Binder design against the ATP synthase epsilon chain

The target is the ATP synthase epsilon chain from Mycoplasmatota.

Target sequence: MAENSYQFKILTPVGVKFNGEILRAEVRTPEGYIALMANNAPLVATAAPHVIYITHLDGRREAGIIDQATIYATRKIAKVFSLDFIWAKDVDVQAAKIAKQKLEARIKELTNHQEISAIELKLQYELLKLRESNHK

Starting minibinder sequence: DSRSSLVVVRVSDDDPLLDFLEREEPLFIEAFSPEPTPEEKDEIYEAMTESVSDFFSKHNGSEPAEALVENYANLIEDFKIILEEQ

This is the structural model for those sequences.
Amino acid sequence: MAENSYQFKILTPVGVKFNGEILRAEVRTPEGYIALMANNAPLVATAAPHVIYITHLDGRREAGIIDQATIYATRKIAKVFSLDFIWAKDVDVQAAKIAKQKLEARIKELTNHQEISAIELKLQYELLKLRESNHK
Amino acid sequence: DSRSSLVVVRVSDDDPLLDFLEREEPLFIEAFSPEPTPEEKDEIYEAMTESVSDFFSKHNGSEPAEALVENYANLIEDFKIILEEQ
Repeated sequence: MAENSYQFKILTPVGVKFNGEILRAEVRTPEGYIALMANNAPLVATAAPHVIYITHLDGRREAGIIDQATIYATRKIAKVFSLDFIWAKDVDVQAAKIAKQKLEARIKELTNHQEISAIELKLQYELLKLRESNHK
Repeated sequence: DSRSSLVVVRVSDDDPLLDFLEREEPLFIEAFSPEPTPEEKDEIYEAMTESVSDFFSKHNGSEPAEALVENYANLIEDFKIILEEQ
């Protein structure tokens, strides 16, 4: 009768972006998904920006985008420490397009590989926001 | 591709990584809340840094576990920079 709920938190420098019970969180990878759900073996992860799917207690599945993050999951709770988080439905498409263009221009001006890699991670976050916002 | 990377370490229920991150959460929340003064935030940041150092002094570890904690420490520095620029 009781559903296998799972506590989930997303923490950013500007506040807690999510704190509630869910059925599962799924981090999308090129090979499939990494599932964060009740009674899965614990894990710790470090991630570049990724799409995450949250299945809410009512079964509704919602896409969000996590920025660079550390993810920590036990059998009862998962927490994401991320630079930023946004639901795909909340993406400001025009702002993301402008940010993308500025970051692409910035990369063209740089020669230092460490600086380029840092900007490419920021660009990856904007690209994921644009990609997921188009799936409406 | 390293830019798309997700590095995952499966751990036991009593793994020191879980314990470390569980202790980090309240420090994280306090460090990035509006109530502490800048000086109090600096003390919290120092506690987070000492916690990372303490983990490494006790961890006889696998390279992935050390990489994860190092990435977390770098993430905290990035958080600090983001807030200072706003």

All structures and binding effects here are computed predictions, and none is measured by experiment.

The starting design is our reference. The first mutant carries the binder edits Val8Tyr, Glu22Gln and Phe28Met and is predicted to bind about as well, so the reference stays. On the binder's strand, Tyr8 keeps valine's contacts with target Leu43 and Ala45 and also reaches Ile34. In helix 1, Gln22 loses glutamate's hydrogen bond to target Tyr72, and Met28 keeps target Phe81 but loses Leu11 and Thr12. Gains and losses may cancel.

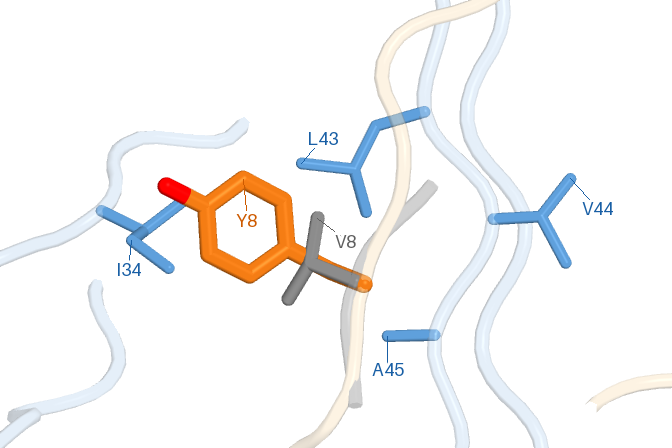
Val8Tyr beside target Ile34, Leu43, Val44 and Ala45, with the old side chain gray, the new one orange and target residues blue. These views use one predicted model apiece and draw its polar contacts as dashes; the text counts only contacts that most of the models share.

Arg3Phe, Leu18Glu and Phe28Val together are predicted to bind far worse, and no reliable complex emerges. The edits remove a salt bridge from the binder's N-terminal loop to target Glu120, shrink the side chain covering target Leu11, Thr12 and Phe81, and put a charge where Leu18 meets target Pro42 and Tyr72. Burying a carboxylate is generally costly, but the three effects cannot be separated.

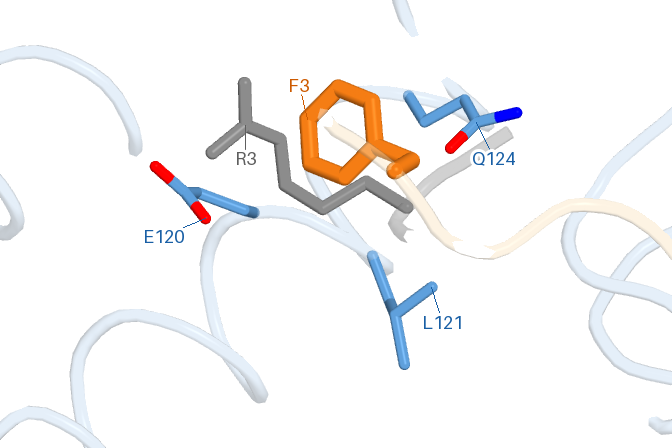
Arg3Phe with target Glu120, Leu121 and Gln124.

The mutant with Arg3Ala, Arg10Met and Asn71Val is a poorer predicted binder. Ala3 cannot pair with target Glu120, and Val71, in helix 3, still touches target Thr46 but lacks asparagine's hydrogen bond to it. Met10 settles against target Ala41 and Leu43, where arginine made little contact, apparently without making up for the losses.

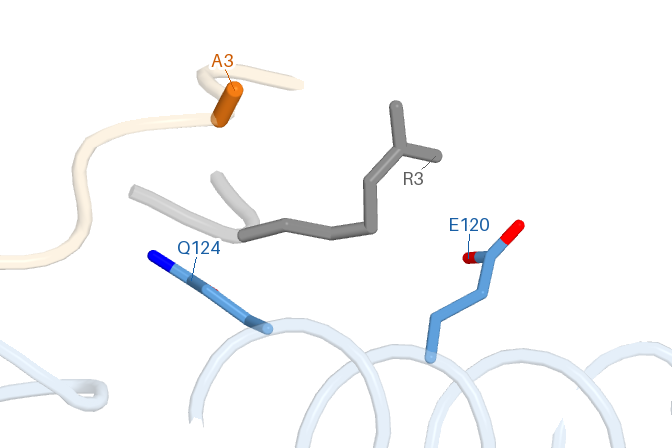
Arg3Ala with target Glu120 and Gln124.

Combining Leu17Tyr, Leu21Met and Leu68Asp is computed to be strongly unfavorable, leaving the binder's placement uncertain. In the reference, all three leucines converge on target Val44, two from helix 1 and one from helix 3. Disturbing this nonpolar cluster, particularly with a charged aspartate, is a plausible cause.

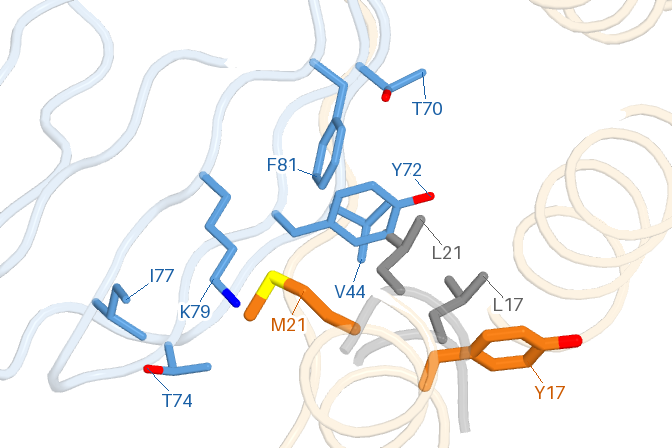
Leu21Met and Leu17Tyr near target Val44, Thr70, Tyr72 and Phe81.

With Leu21Ala, Glu25Lys and Asp78Thr, the binder is predicted to bind much more weakly. Ala21 retains target Tyr72 but no longer reaches Val44 or Thr70. Glu25 forms salt bridges with target Lys9 and Lys79, whereas Lys25 puts a positive charge near Lys9. Lost packing and repulsion probably outweigh Thr78's closer contact with target Leu83.

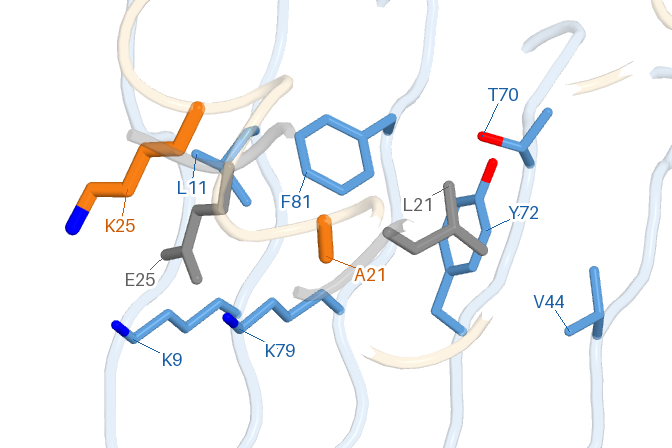
Glu25Lys and Leu21Ala with target Lys9, Val44, Thr70, Tyr72 and Lys79.

Next, Arg3Ile, Val7Leu and Leu75Ala give a mutant predicted to bind worse. Ile3 gives up the salt bridge and finds no lasting partner. Leu7 keeps the backbone hydrogen bond to target Thr46 but loses the packing there. In helix 3, Leu75 spans target Gln68, Ala69, Phe81 and Leu83, while alanine only grazes Leu83, which likely leaves a gap.

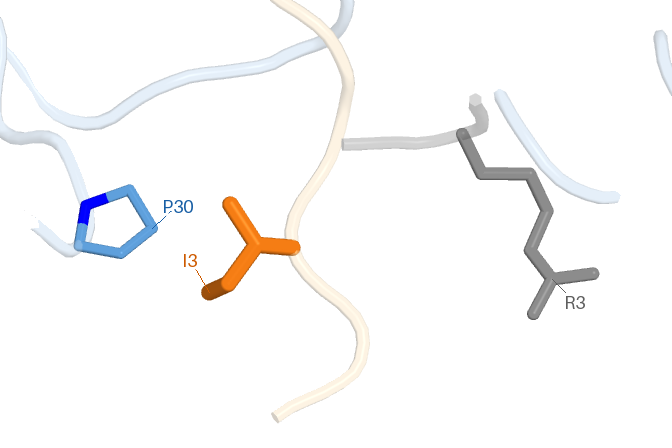
Arg3Ile near target Pro30, with the old binder overlaid on the new pose.

Ser5Met, Leu68Asn and Phe79His make a much poorer predicted binder, with no dependable bound structure. Ser5 bonds to target Ala48 through its backbone, which methionine could in principle also do. The other edits put polar groups where Leu68 covers target Val44, Ala45 and Thr46 and where Phe79 covers target Pro13, Ser82 and Leu83. Both leucine replacements tried at 68 so far are polar and may suit that patch badly.

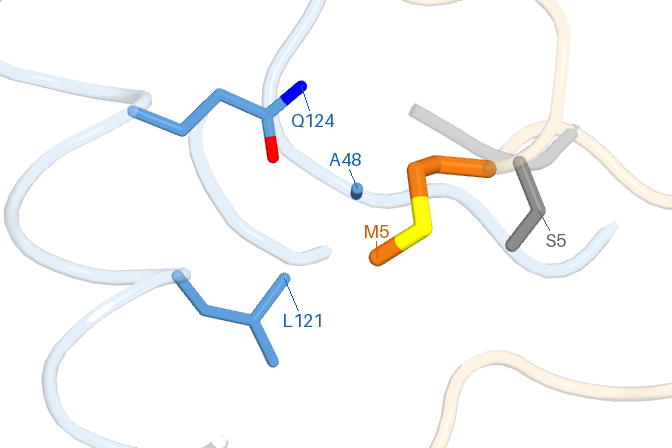
Ser5Met with target Ala48, Leu121 and Gln124.

The set Asp13Glu, Leu18Phe and Phe32Gly is computed to be very unfavorable. Glu13 preserves the loop's salt bridge to target Arg75. Phe18 keeps target Pro42 but trades Tyr72 for Val44 and Thr74, and Gly32 loses target Pro13. The larger ring may fit poorly, and glycine tends to destabilize a helix.

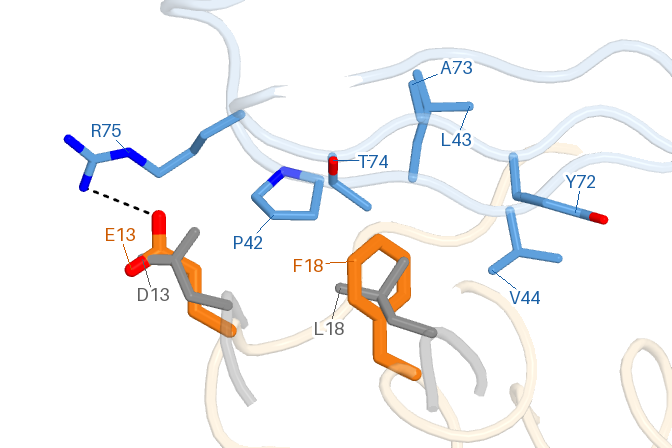
Leu18Phe and Asp13Glu with target Pro42, Val44, Tyr72, Thr74 and Arg75.

A mutant bearing Leu18Ala, Phe32Asp and Tyr72Met is predicted to bind more weakly. Ala18 is too short to hold target Pro42 and Tyr72, and Asp32 leaves target Pro13. In helix 3, the binder's Tyr72 rests on target Thr70 and Phe81; methionine keeps Thr70 and exchanges Phe81 for target Val44 and Tyr72. The lost helix 1 packing may account for the decline.

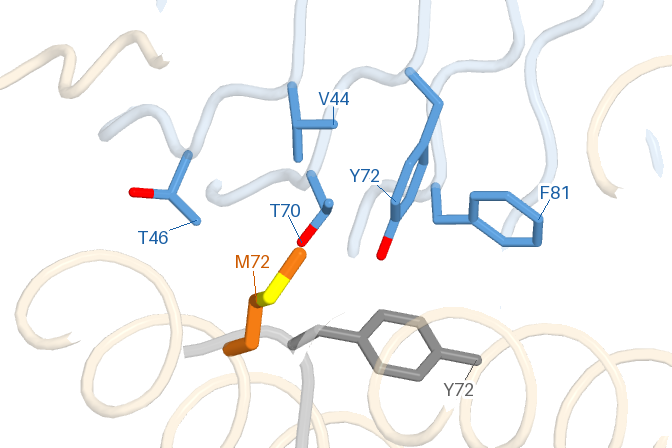
Binder Tyr72Met with target Val44, Thr70, Tyr72 and Phe81.

Arg3Leu, Glu22Ser and Tyr72Ser are together predicted to bind far more weakly. Leu3 finds target Leu128 in place of the salt bridge. Ser22 loses both the hydrogen bond and the packing with target Tyr72, and binder Ser72 only brushes target Thr46 and Thr70. The serines seem too small to fill the space they inherit.

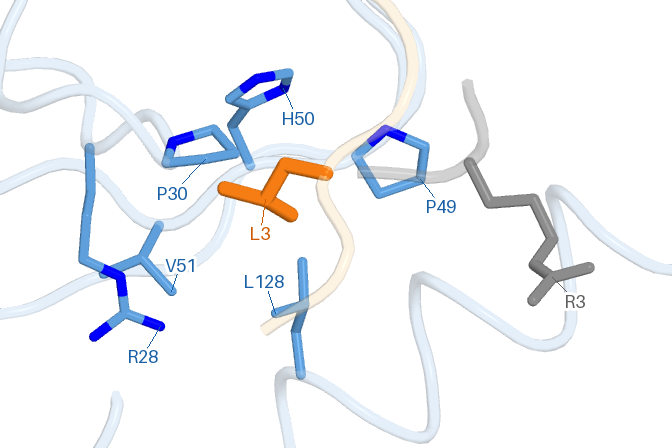
Arg3Leu with target Pro30, His50 and Leu128, the old binder overlaid on the new pose.

Introducing Val11Phe, Tyr72His and Asp78Phe is computed to be highly unfavorable, and the binder cannot be placed with confidence. Val11, just past the binder's strand, bonds to the backbone of target Pro42 and nestles against Pro42 and Leu43. A phenyl ring might crowd this spot, although the smaller, polar His72 or the exchange of aspartate for phenylalanine near target Leu83 could also be responsible.

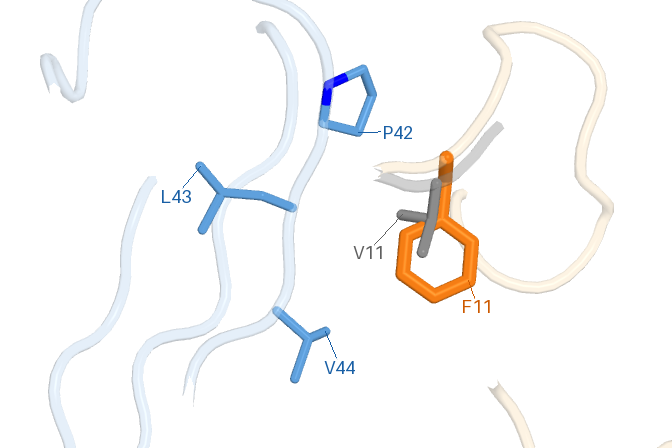
Val11Phe with target Pro42, Leu43 and Val44.

Glu25Asp, Phe32Tyr and Leu68Ile yield a poorer predicted binder despite their conservative chemistry. The shorter Asp25 keeps the salt bridge to target Lys79 but loses Lys9, Leu11 and Phe81. Tyr32 moves from target Pro13 to Gly15, and Ile68 holds target Val44 without Ala45 or Thr46. Shape appears to matter as well as chemical class.

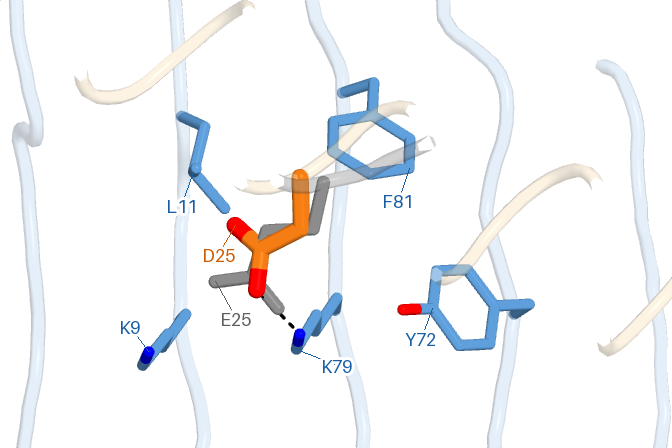
Glu25Asp with target Lys9, Leu11, Lys79 and Phe81.

The mutant combining Tyr72Lys, Leu75Ala and Ile82Val is predicted to bind much worse and has no trustworthy pose. All three edits lie in helix 3, which in the reference covers target Thr70, Phe81 and Leu83. Adding a charge while shortening two nonpolar side chains probably undermines that face.

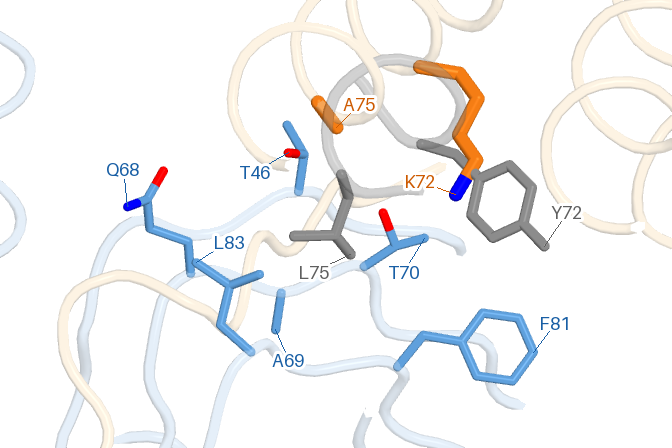
Leu75Ala and Tyr72Lys with target Thr70, Phe81 and Leu83, the mutant overlaid on the earlier design's pose.

Glu25Ala, Phe32Ser and Asp78Asn produce a mutant predicted to bind more tightly, and it becomes the reference. Ala25 gives up the salt bridges yet still touches target Lys79 and Phe81. Ser32 stays against target Pro13, unlike the glycine, aspartate and tyrosine tried there. Neutral Asn78 lies closer against target Leu83, and binder Ile29 gains target Leu11. Smaller side chains may let helix 1 seat better, though no single edit can be credited.

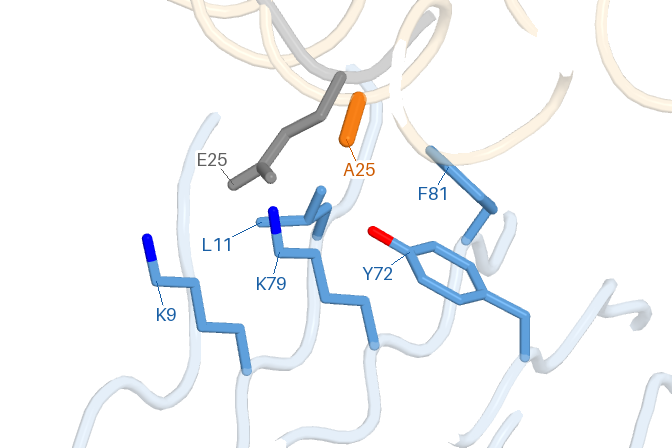
Glu25Ala with target Lys9, Leu11, Lys79 and Phe81.

Against this reference, Val11Asn, Glu22Tyr and Tyr72Gln are computed to be strongly unfavorable, with no convincing complex. Polar amides replace the valine beside target Pro42 and Leu43 and the tyrosine over target Thr70 and Phe81, which plausibly weakens both patches. Tyr22 also removes the carboxylate that bonds to target Tyr72.

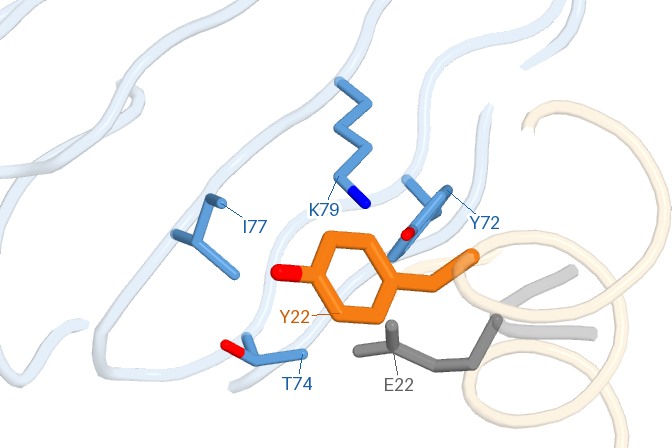
Glu22Tyr with target Tyr72, Thr74 and Lys79, the mutant overlaid on the earlier design's pose.

Leu21Met, Phe28Tyr and Asn71Ser make a far poorer predicted binder. Met21 shifts from target Val44 toward Phe81, while the binder's Tyr72 loses Phe81. Tyr28 keeps none of phenylalanine's contacts with target Leu11, Thr12, Pro13 and Phe81, and Ser71 still touches target Thr46. Since Leu21Ala also lost Val44, leucine's reach to that residue may be important.

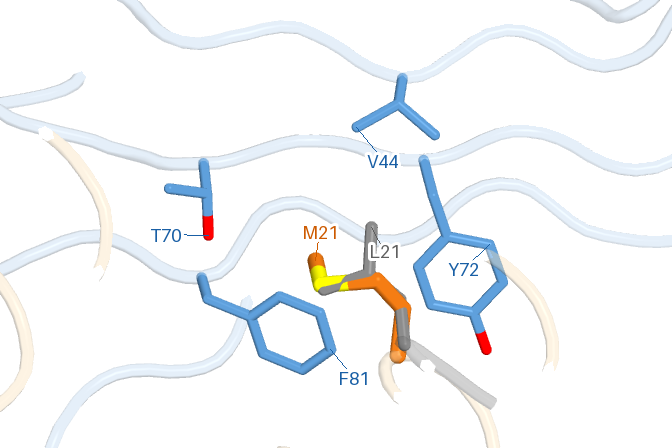
Leu21Met with target Val44, Thr70, Tyr72 and Phe81.

Adding Arg3Phe, Arg10Tyr and Phe28Leu is computed to be favorable, and this mutant becomes the reference. Arg3 has no stable partner in the preceding reference, whereas Phe3 lies against target Ala47, Ala48 and Leu121. Tyr10 turns a glancing contact with target Leu43 into packing. Leu28 leaves the interface, but the binder shifts so that its Pro26 meets target Phe81 and its Ile29 meets Thr12 and Pro13. This new nonpolar packing may explain the gain. Arg3Phe also appeared in a much poorer predicted binder, so the accompanying edits and background matter.

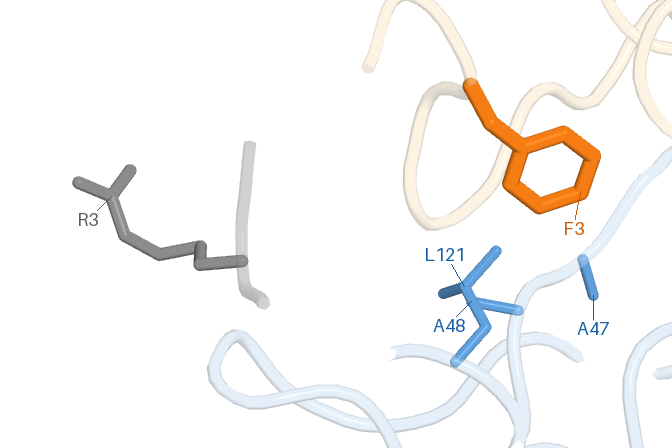
Arg3Phe with target Ala47, Ala48 and Leu121, the old binder overlaid on the new pose.

With Ser5Glu, Leu18Phe and Tyr72His, the mutant is predicted to bind far worse. Glu5 keeps the backbone bond to target Ala48, and His72 adds a hydrogen bond to target Thr70. Phe18, however, loses target Val44 while gaining Ala73. Elsewhere, binder Phe3, Pro26 and Ile29 lose target Leu121, Phe81 and Pro13, respectively, suggesting that the fit is disturbed beyond the edited sites.

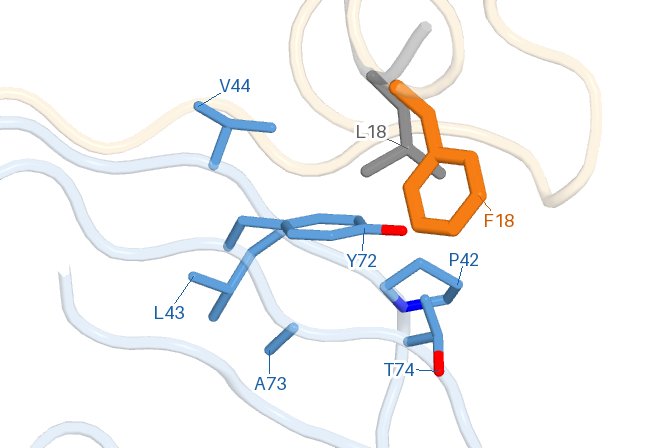
Leu18Phe with target Val44, Tyr72, Ala73 and Thr74.

The best design overall carries Glu25Ala, Phe32Ser and Asp78Asn together with Arg3Phe, Arg10Tyr and Phe28Leu. It is predicted to bind far better than the start, with a confidently modelled interface.

Final sequence: DSFSSLVVVYVSDDDPLLDFLEREAPLLIEASSPEPTPEEKDEIYEAMTESVSDFFSKHNGSEPAEALVENYANLIENFKIILEEQ

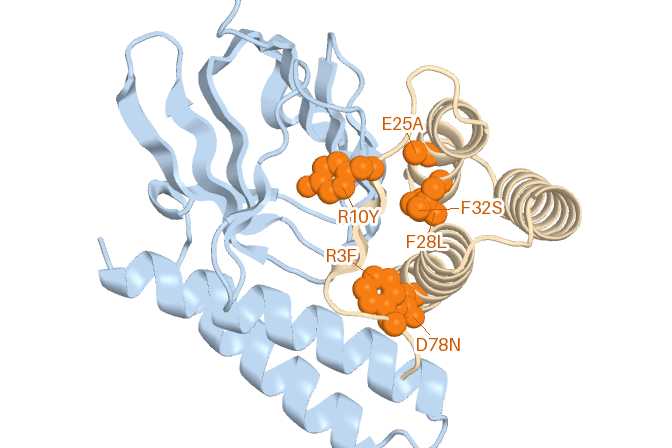
The whole final complex, with the target pale blue, the binder pale orange and side chains that differ from the start as orange spheres.

The predictions favor a binder that pairs its backbone, at positions 5, 7, 9 and 11, with target Ala48, Thr46, Val44 and Pro42 and surrounds that pairing with nonpolar side chains. Binder leucines 17, 18, 21 and 68 gather on target Val44, Val11 meets target Pro42, and binder Tyr72 and Leu75 cover target Thr70 and Ala69. Every mutant that alters Val11, one of these leucines or Tyr72 is a poorer predicted binder, though always with other edits present.

Around this core, the favored design has aromatics at 3 and 10, against target Leu121 and Leu43, and small residues at 25 and 32, with Pro26 and Ile29 helping to cover target Phe81 and Pro13. Nonpolar binder residues 79, 82 and 83 meet target Leu83, and Ile81 and Ile82 reach the target helix around Ala118. Its polar links pair binder Asp13 with target Arg75, Asn71 with Thr46, Asn78 with Gln68 and Glu85 with Arg106. The predictions argue against charged or polar groups in the nonpolar core, shrinking its leucines or swapping them for rings, and placing a positive charge beside target Lys9.